The starting design is a nanobody (VHH) modelled against a creatinase N-terminal domain-containing protein from Fastidiosibacteraceae.

Target: MNNQNQLLQLLSLRLKDYDAIVVGEDKKMYIAGIIPLINDANINFMLPIYIAQTTRHIALIKTKLETAGIRVIYILDNRYTIEENEPTGEELIKLWHIENDSVLITSSHCDISQQNPGYPVFDKIMPIIDPCEL

Starting nanobody: QVQLQESGGGLVQPGSSLRLSCAASGFDFELFFMHWVRQAPGKGPEWVSIINPNGNKTNYATSVKGRFSISRDNPSKTLYLQMNSLRPEDSAVYYCARPSRGRGRSRDPSDLDYRGQGTQVTVSS

Predicted complex (target, then binder):
Amino acid sequence: MNNQNQLLQLLSLRLKDYDAIVVGEDKKMYIAGIIPLINDANINFMLPIYIAQTTRHIALIKTKLETAGIRVIYILDNRYTIEENEPTGEELIKLWHIENDSVLITSSHCDISQQNPGYPVFDKIMPIIDPCEL
Amino acid sequence: QVQLQESGGGLVQPGSSLRLSCAASGFDFELFFMHWVRQAPGKGPEWVSIINPNGNKTNYATSVKGRFSISRDNPSKTLYLQMNSLRPEDSAVYYCARPSRGRGRSRDPSDLDYRGQGTQVTVSS
């Protein structure tokens, strides 16, 4: 089972337990890669998808949704490069204690500081066609 | 304080149209699934329709599908129900509702939070 099929299968089983999806990813190319897969998993659940490109924006969205009592699943990149001194996705998951509600997306498993982080980790997804890469 | 104020009901003949409105305040309306529920005299509440937070996904009870259309305007914190081809069996008090905490997509009327007086729709010849 390939990386995309495993992620699709995980989300198809998990989304029933949530009311919103938060995607943290700083690169538009990787946003374009993951959104179609999330839409496939989400077709019967109707969950809103919130996209944040900085860790500050993730924090803002998280605070707003959780204060409203909304159950959130997080799909987070590990590295954020738009602002200075941003924490990693791993650091956010630990700081916020959201291990059970998170999936980490990474370009390299070598970037993961924990061998067994307690949440699923998947490789980044490239879009089939990305005009920005051409 | 959470408030929901329904309006737009009335007395109409069969085949008519009405547009219901629900003005929301006291909460971040744009974050919530929103519902319409109706209750005829002497009957239990009946779920009618749901719309997701950004407004792009909707669903309906089979009894109203094809005739009713739910929509929302998040900047004005307003929910709508367009009711076309009204029938006598559509006569009821209509309520908008937000989900109880953790029950975002539940279609069970007992999982929904009602804060308004409702708006009466009466369809009679």

Structures and outcomes are computed, not measured: each effect reflects how a prediction rates the interface. Numbering is sequential along each chain, not by an antibody scheme.

In the binder's CDR1, Glu30 forms a salt bridge with target Lys64, while Leu31 and Phe32 lean on the helix that carries it. Binder Phe33 joins Asn52, Pro53 and Lys57 of CDR2 around the target's hydrophobic Met46–Pro48 loop. CDR3 reaches the target loops bearing Lys16, Phe45 and Arg71. Each mutant is built on and compared with the template, the best design so far.

## Position 33

Problem: What does leucine in place of binder Phe33 do?

Solution: It is predicted to be strongly deleterious. Phe33 lies against target Met46, Leu47 and Pro48, and the mutant has no reliable placement on the target. Leucine is also hydrophobic, so the ring's breadth probably matters.

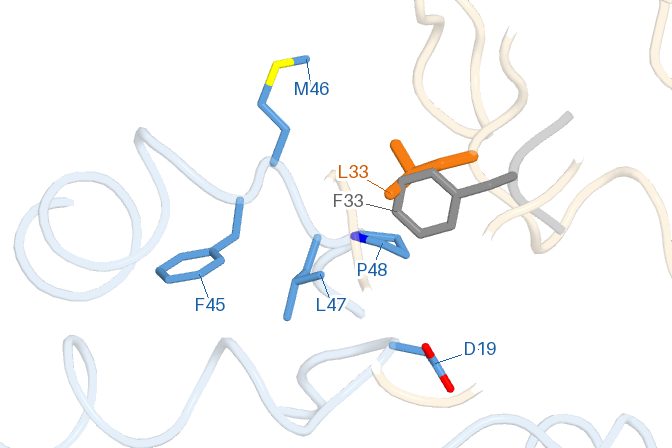
Leucine (orange) in place of Phe33 (gray), with target residues including Met46, Leu47 and Pro48 in blue. Each close-up shows one of several predicted models, with close polar atoms joined by dashes; the text follows the consensus of the predictions, so the two can differ.

## Positions 30, 33 and 101

Problem: What if leucine at binder position 33 comes with aspartate in place of both Glu30 and Arg101?

Solution: The mutant ranks far lower. Its pose is uncertain, but besides losing the ring it shortens the partner of target Lys64 and reverses the charge beside target Gly69. The leucine alone could account for the drop.

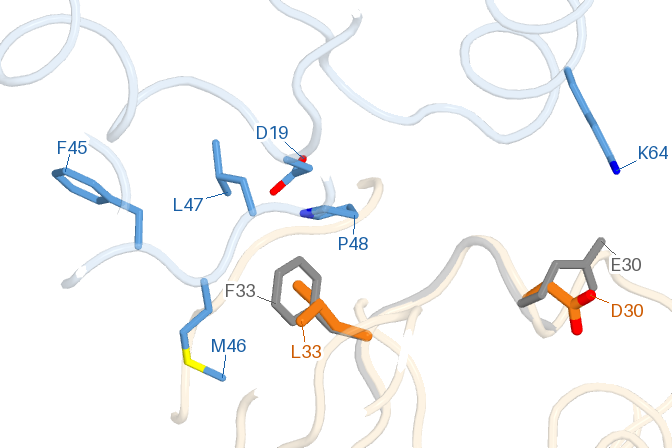
Leucine for Phe33 and aspartate for Glu30, overlaid on the template's pose near target Met46 and Lys64.

## Positions 31, 50 and 105

Problem: How does the binder fare with isoleucine in place of Leu31, phenylalanine in place of Ile50 and methionine in place of Arg105?

Solution: It comes out far behind, with no dependable pose. Leu31 nestles among target Lys64, Leu65 and Ile70, Ile50 grazes target Met46, and Arg105 hydrogen-bonds to the target backbone at Lys16 and Tyr18. Altered branching or added bulk may spoil the fit, but the effects are not separated.

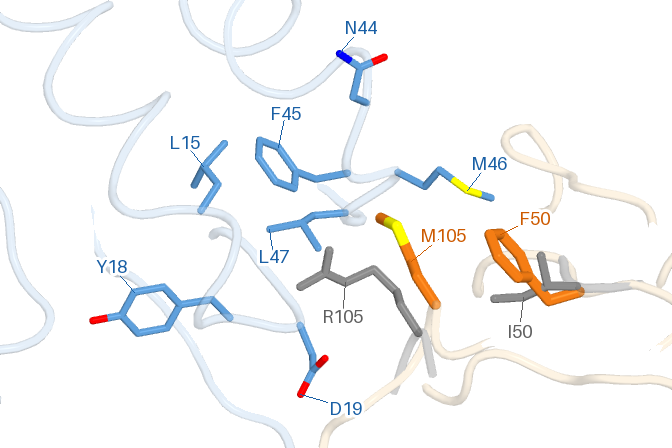
Methionine for Arg105 and phenylalanine for Ile50, overlaid on the template's pose near target Tyr18 and Met46.

## Positions 31, 53 and 101

Problem: What follows from glutamine in place of binder Leu31, methionine in place of Pro53 and leucine in place of Arg101?

Solution: This is a much poorer predicted binder, and its placement is unresolved. Glutamine brings polarity to a hydrophobic contact, and methionine removes the rigid ring resting on target Pro48. Either could hurt, as could losing the arginine.

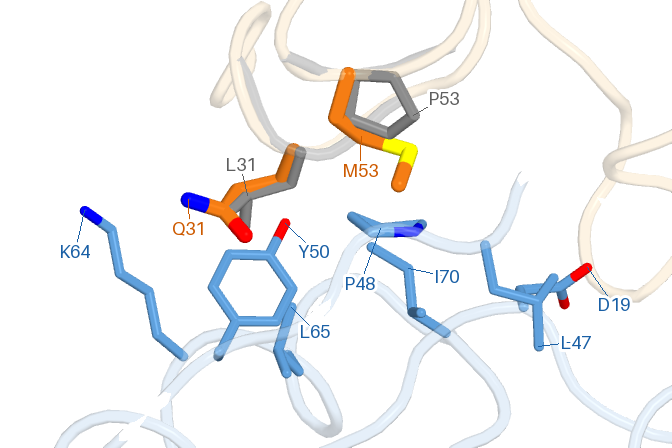
Glutamine for Leu31 and methionine for Pro53, overlaid on the template's pose near target Leu65 and Pro48.

## Position 31

Problem: How does phenylalanine in place of binder Leu31 compare?

Solution: It scores below the template. No trustworthy pose emerges, but the space among target Lys64, Leu65 and Ile70 seems to suit leucine's shape better than a flat ring.

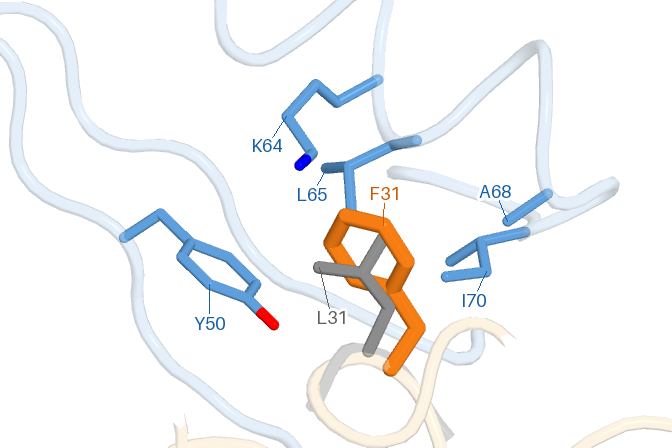
Phenylalanine for Leu31, beside target Lys64, Leu65 and Ile70.

## Position 52

Problem: What is the effect of phenylalanine in place of binder Asn52?

Solution: The mutant falls far behind in the prediction. Asn52 touches target Met46 and hydrogen-bonds to its backbone. Phenylalanine is bulkier and its side chain cannot make that bond, which may be why no clear pose results.

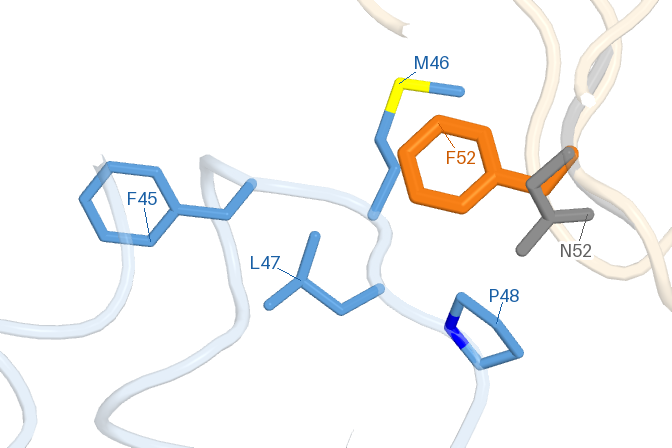
Phenylalanine for Asn52, overlaid on the template's pose near target Phe45 through Pro48.

## Position 101

Problem: What happens with glutamate in place of binder Arg101?

Solution: The substitution is predicted to be deleterious. Arg101 rests against target Gly69, whereas glutamate's location is uncertain. No salt bridge is lost, so the contacts leave the result largely unexplained.

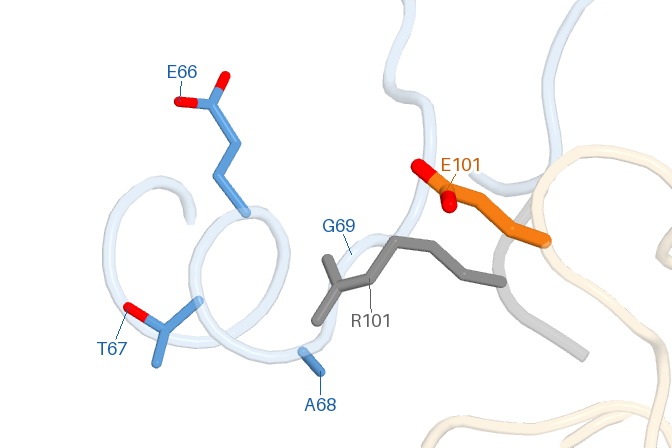
Glutamate for Arg101, near target Glu66 through Gly69.

## Positions 31, 104 and 105

Problem: Where does the binder rank with tyrosine in place of Leu31, glutamate in place of Gly104 and histidine in place of Arg105?

Solution: It ranks much lower and lacks a convincing pose. Tyrosine may crowd the target helix, glutamate may repel target Asp19, and histidine may fall short of arginine's backbone partners. None can be singled out.

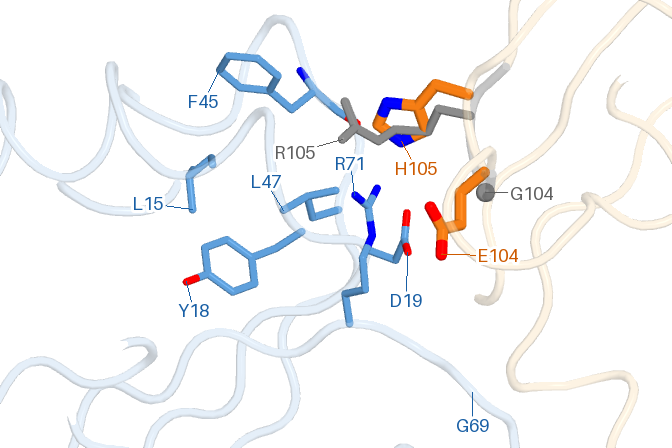
Histidine for Arg105 and glutamate for Gly104, overlaid on the template's pose near target Tyr18 and Asp19.

## Position 104

Problem: What does asparagine in place of binder Gly104 do?

Solution: It is predicted to be about neutral. Glycine only brushes target Asp19, while asparagine sits against it and forms a hydrogen bond. Possibly offsetting this, binder Phe32 loses contact with target Ala68, and binder Arg105 with target Leu47. The substitution is not kept.

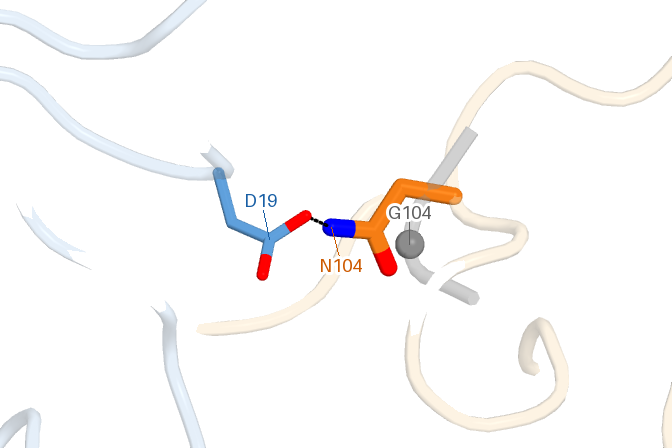
Asparagine for Gly104, beside target Asp19.

## Positions 50, 57 and 105

Problem: What comes of aspartate in place of binder Ile50, arginine in place of Lys57 and lysine in place of Arg105?

Solution: The mutant scores far below the template and cannot be placed reliably. Positions 50 and 57 both border target Met46. A partly buried aspartate there could be costly, though the two charge-preserving substitutions may also contribute.

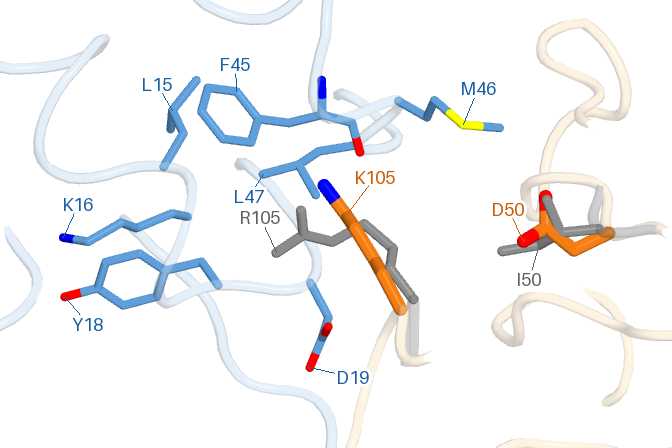
Lysine for Arg105 and aspartate for Ile50, overlaid on the template's pose near target Tyr18 and Met46.

## Position 101 again

Problem: How does tyrosine in place of binder Arg101 fare?

Solution: It gives a much poorer predicted binder, with an unsettled pose. As with glutamate, the loss suggests that the surface around target Gly69 prefers a long, flexible, positive side chain.

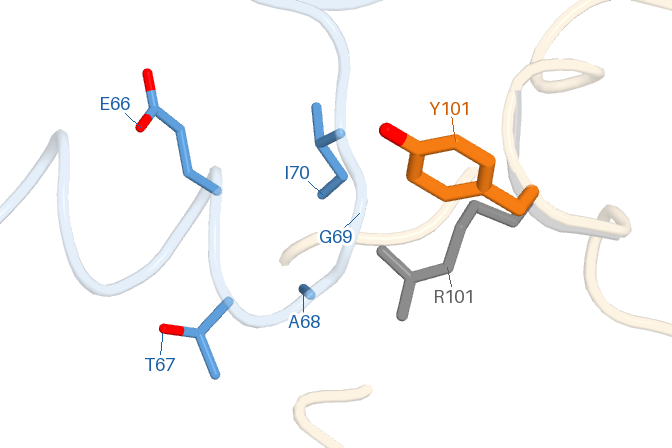
Tyrosine for Arg101, overlaid on the template's pose near target Glu66 through Ile70.

## Position 52 again

Problem: What about glycine in place of binder Asn52?

Solution: This ranks far lower. Glycine has no side chain to offer target Met46, and the pose becomes doubtful. Since both larger and smaller replacements lose, asparagine's hydrogen bond probably matters.

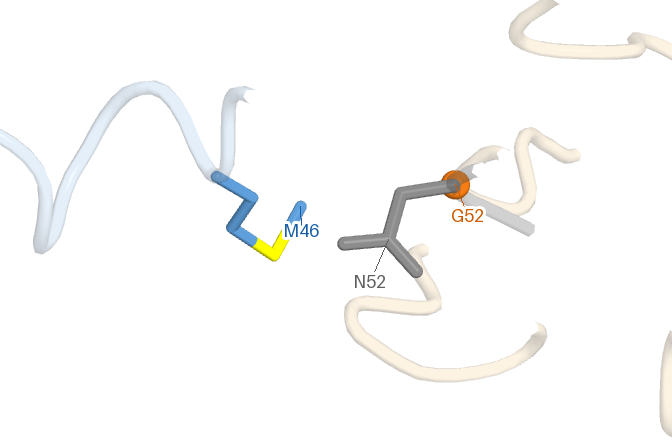
Glycine for Asn52, beside target Met46.

## Positions 52, 57 and 102

Problem: How does the binder respond to valine in place of Asn52, tryptophan in place of Lys57 and aspartate in place of Gly102?

Solution: The combination is predicted to be strongly deleterious, and yields no credible pose. It removes the amide that bonds to target Met46, adds bulk nearby and alters the glycine whose backbone bonds to target Arg71. Each substitution's share is unknown.

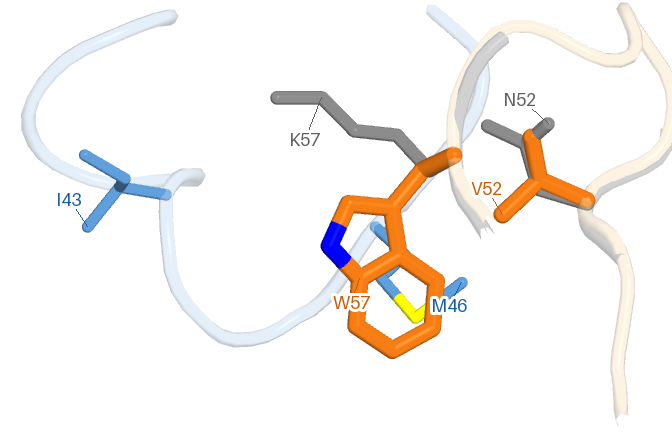
Tryptophan for Lys57 and valine for Asn52, overlaid on the template's pose near target Ile43 and Met46.

## Position 105

Problem: What does methionine in place of binder Arg105 do alone?

Solution: It scores about level with the template and is not kept. Arginine bonds to the target backbone and touches target Phe45 and Leu47, but sits near the target's positive Arg71. Methionine lies against Phe45 and Met46, so hydrophobic contact and reduced repulsion may balance the lost bonds. The earlier drop with this substitution therefore likely involves its companions at 31 or 50.

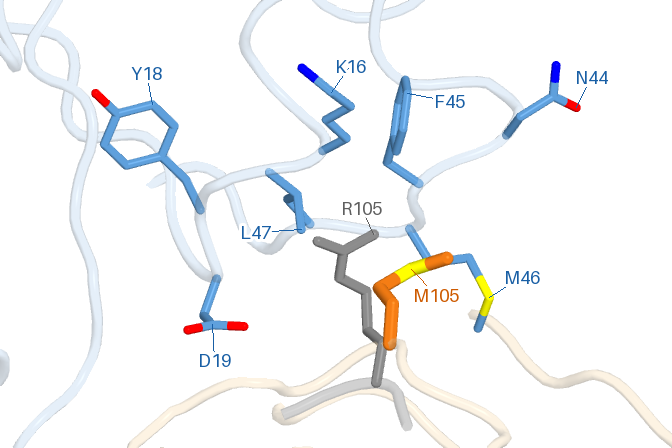
Methionine for Arg105, near target Phe45, Met46 and Leu47.

## Position 57

Problem: What is the effect of glycine in place of binder Lys57?

Solution: The mutant comes out ahead in the prediction. Lysine's contact with target Met46 all but disappears, while binder Arg105 gains a hydrogen bond to the backbone of target Leu15. Removing the side chain may let the binder settle more comfortably. Gly57 is carried forward in the new template.

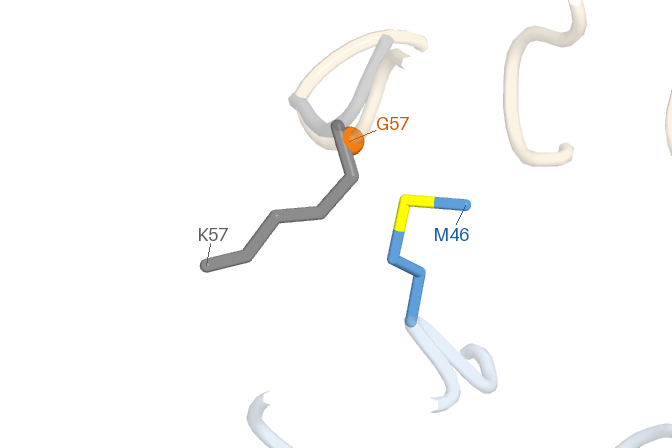
Glycine for Lys57, beside target Met46.

## Position 31 again

Problem: How does this template respond to tryptophan in place of Leu31?

Solution: The mutant ranks much lower, with no assured placement. As with phenylalanine, an aromatic side chain probably fits poorly among target Lys64, Leu65 and Ile70.

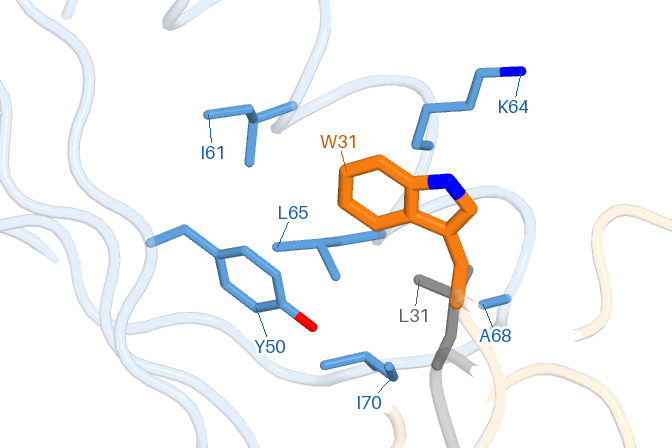
Tryptophan for Leu31, near target Tyr50, Lys64, Leu65 and Ile70.

## Position 57 again

Problem: What happens with valine in place of binder Gly57?

Solution: It scores far below the template. Glycine scarcely meets target Met46, and the valine mutant's pose is unclear. Because the longer lysine is tolerated, valine's branching next to the backbone is a likelier cause than size.

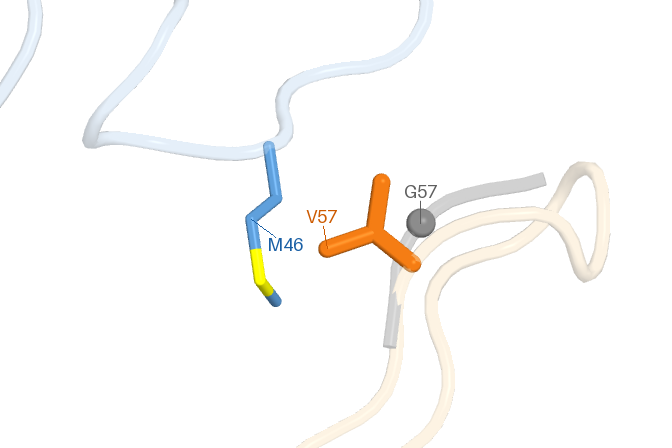
Valine for Gly57, beside target Met46.

## Positions 105, 108 and 113

Problem: What follows from proline in place of binder Arg105, asparagine in place of Asp108 and proline in place of Asp113?

Solution: Together they are predicted to be strongly beneficial, and all enter the template. Pro105 gives up arginine's hydrogen bonds, fits against target Lys16, Phe45 and Leu47, and removes a positive charge near target Arg71. Positions 108 and 113 have no lasting target contact before or after.

Elsewhere, binder Phe32 shifts from target Ala68 to Ile70, and binder Asp28 takes up Ala68. Binder Glu30 loses its salt bridge, and binder Arg101 approaches the like-charged Arg71. A stiffer, reshaped CDR3 may explain the gain, but no single substitution can be credited.

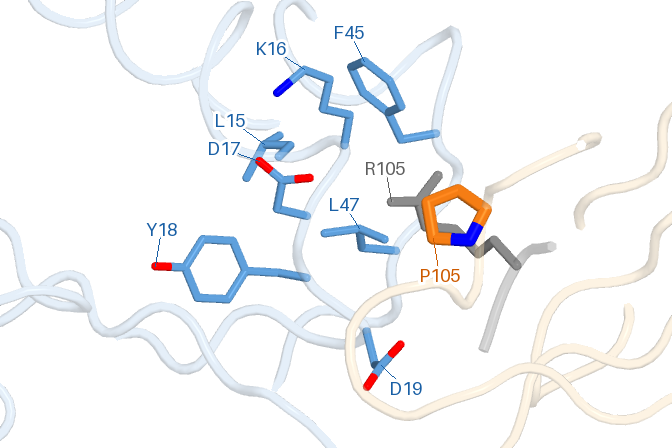
Proline for Arg105, near target Lys16, Phe45 and Leu47.

## What the target wants

The best design carries Gly57, Pro105, Asn108 and Pro113. It ranks far above the start, and its interface is confidently predicted.

Best design: QVQLQESGGGLVQPGSSLRLSCAASGFDFELFFMHWVRQAPGKGPEWVSIINPNGNGTNYATSVKGRFSISRDNPSKTLYLQMNSLRPEDSAVYYCARPSRGRGPSRNPSDLPYRGQGTQVTVSS

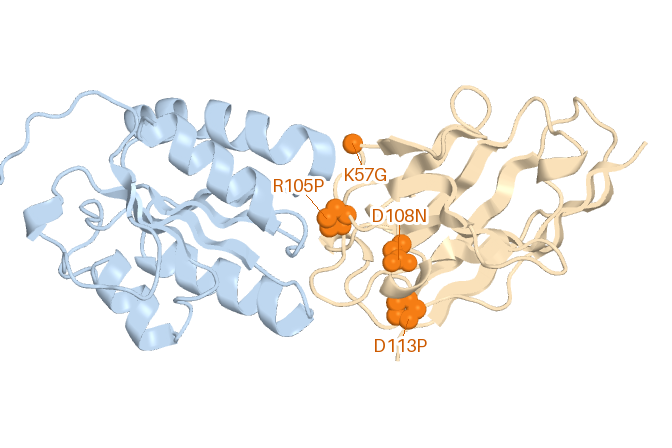
The final complex, with the target pale blue, the binder pale orange and side chains that differ from the start as orange spheres.

The predictions favor closely fitted hydrophobic contacts: binder Leu31 against target Lys64, Leu65 and Ile70, and the aromatic binder Phe33 over target Met46–Pro48, with binder Pro53 alongside. At position 52 they favor asparagine, whose small amide bonds to the Met46 backbone, and at 57 they favor glycine.

In CDR3, they favor arginine at 101, despite the nearby target Arg71, and Pro105 in company with Asn108 and Pro113. Position 105 need not be charged to cover target Phe45. In the best design, the backbone of binder Gly102, Arg103 and Gly104 hydrogen-bonds to target Asp19, and Arg103 forms a salt bridge with target Asp17.

The predictions disfavor aromatic rings at binder position 31, leucine at 33, losing the amide at 52, valine at 57, and glutamate or tyrosine at 101. Overall, they appear to reward fit and loop shape more than any added hydrogen bond or extra bulk.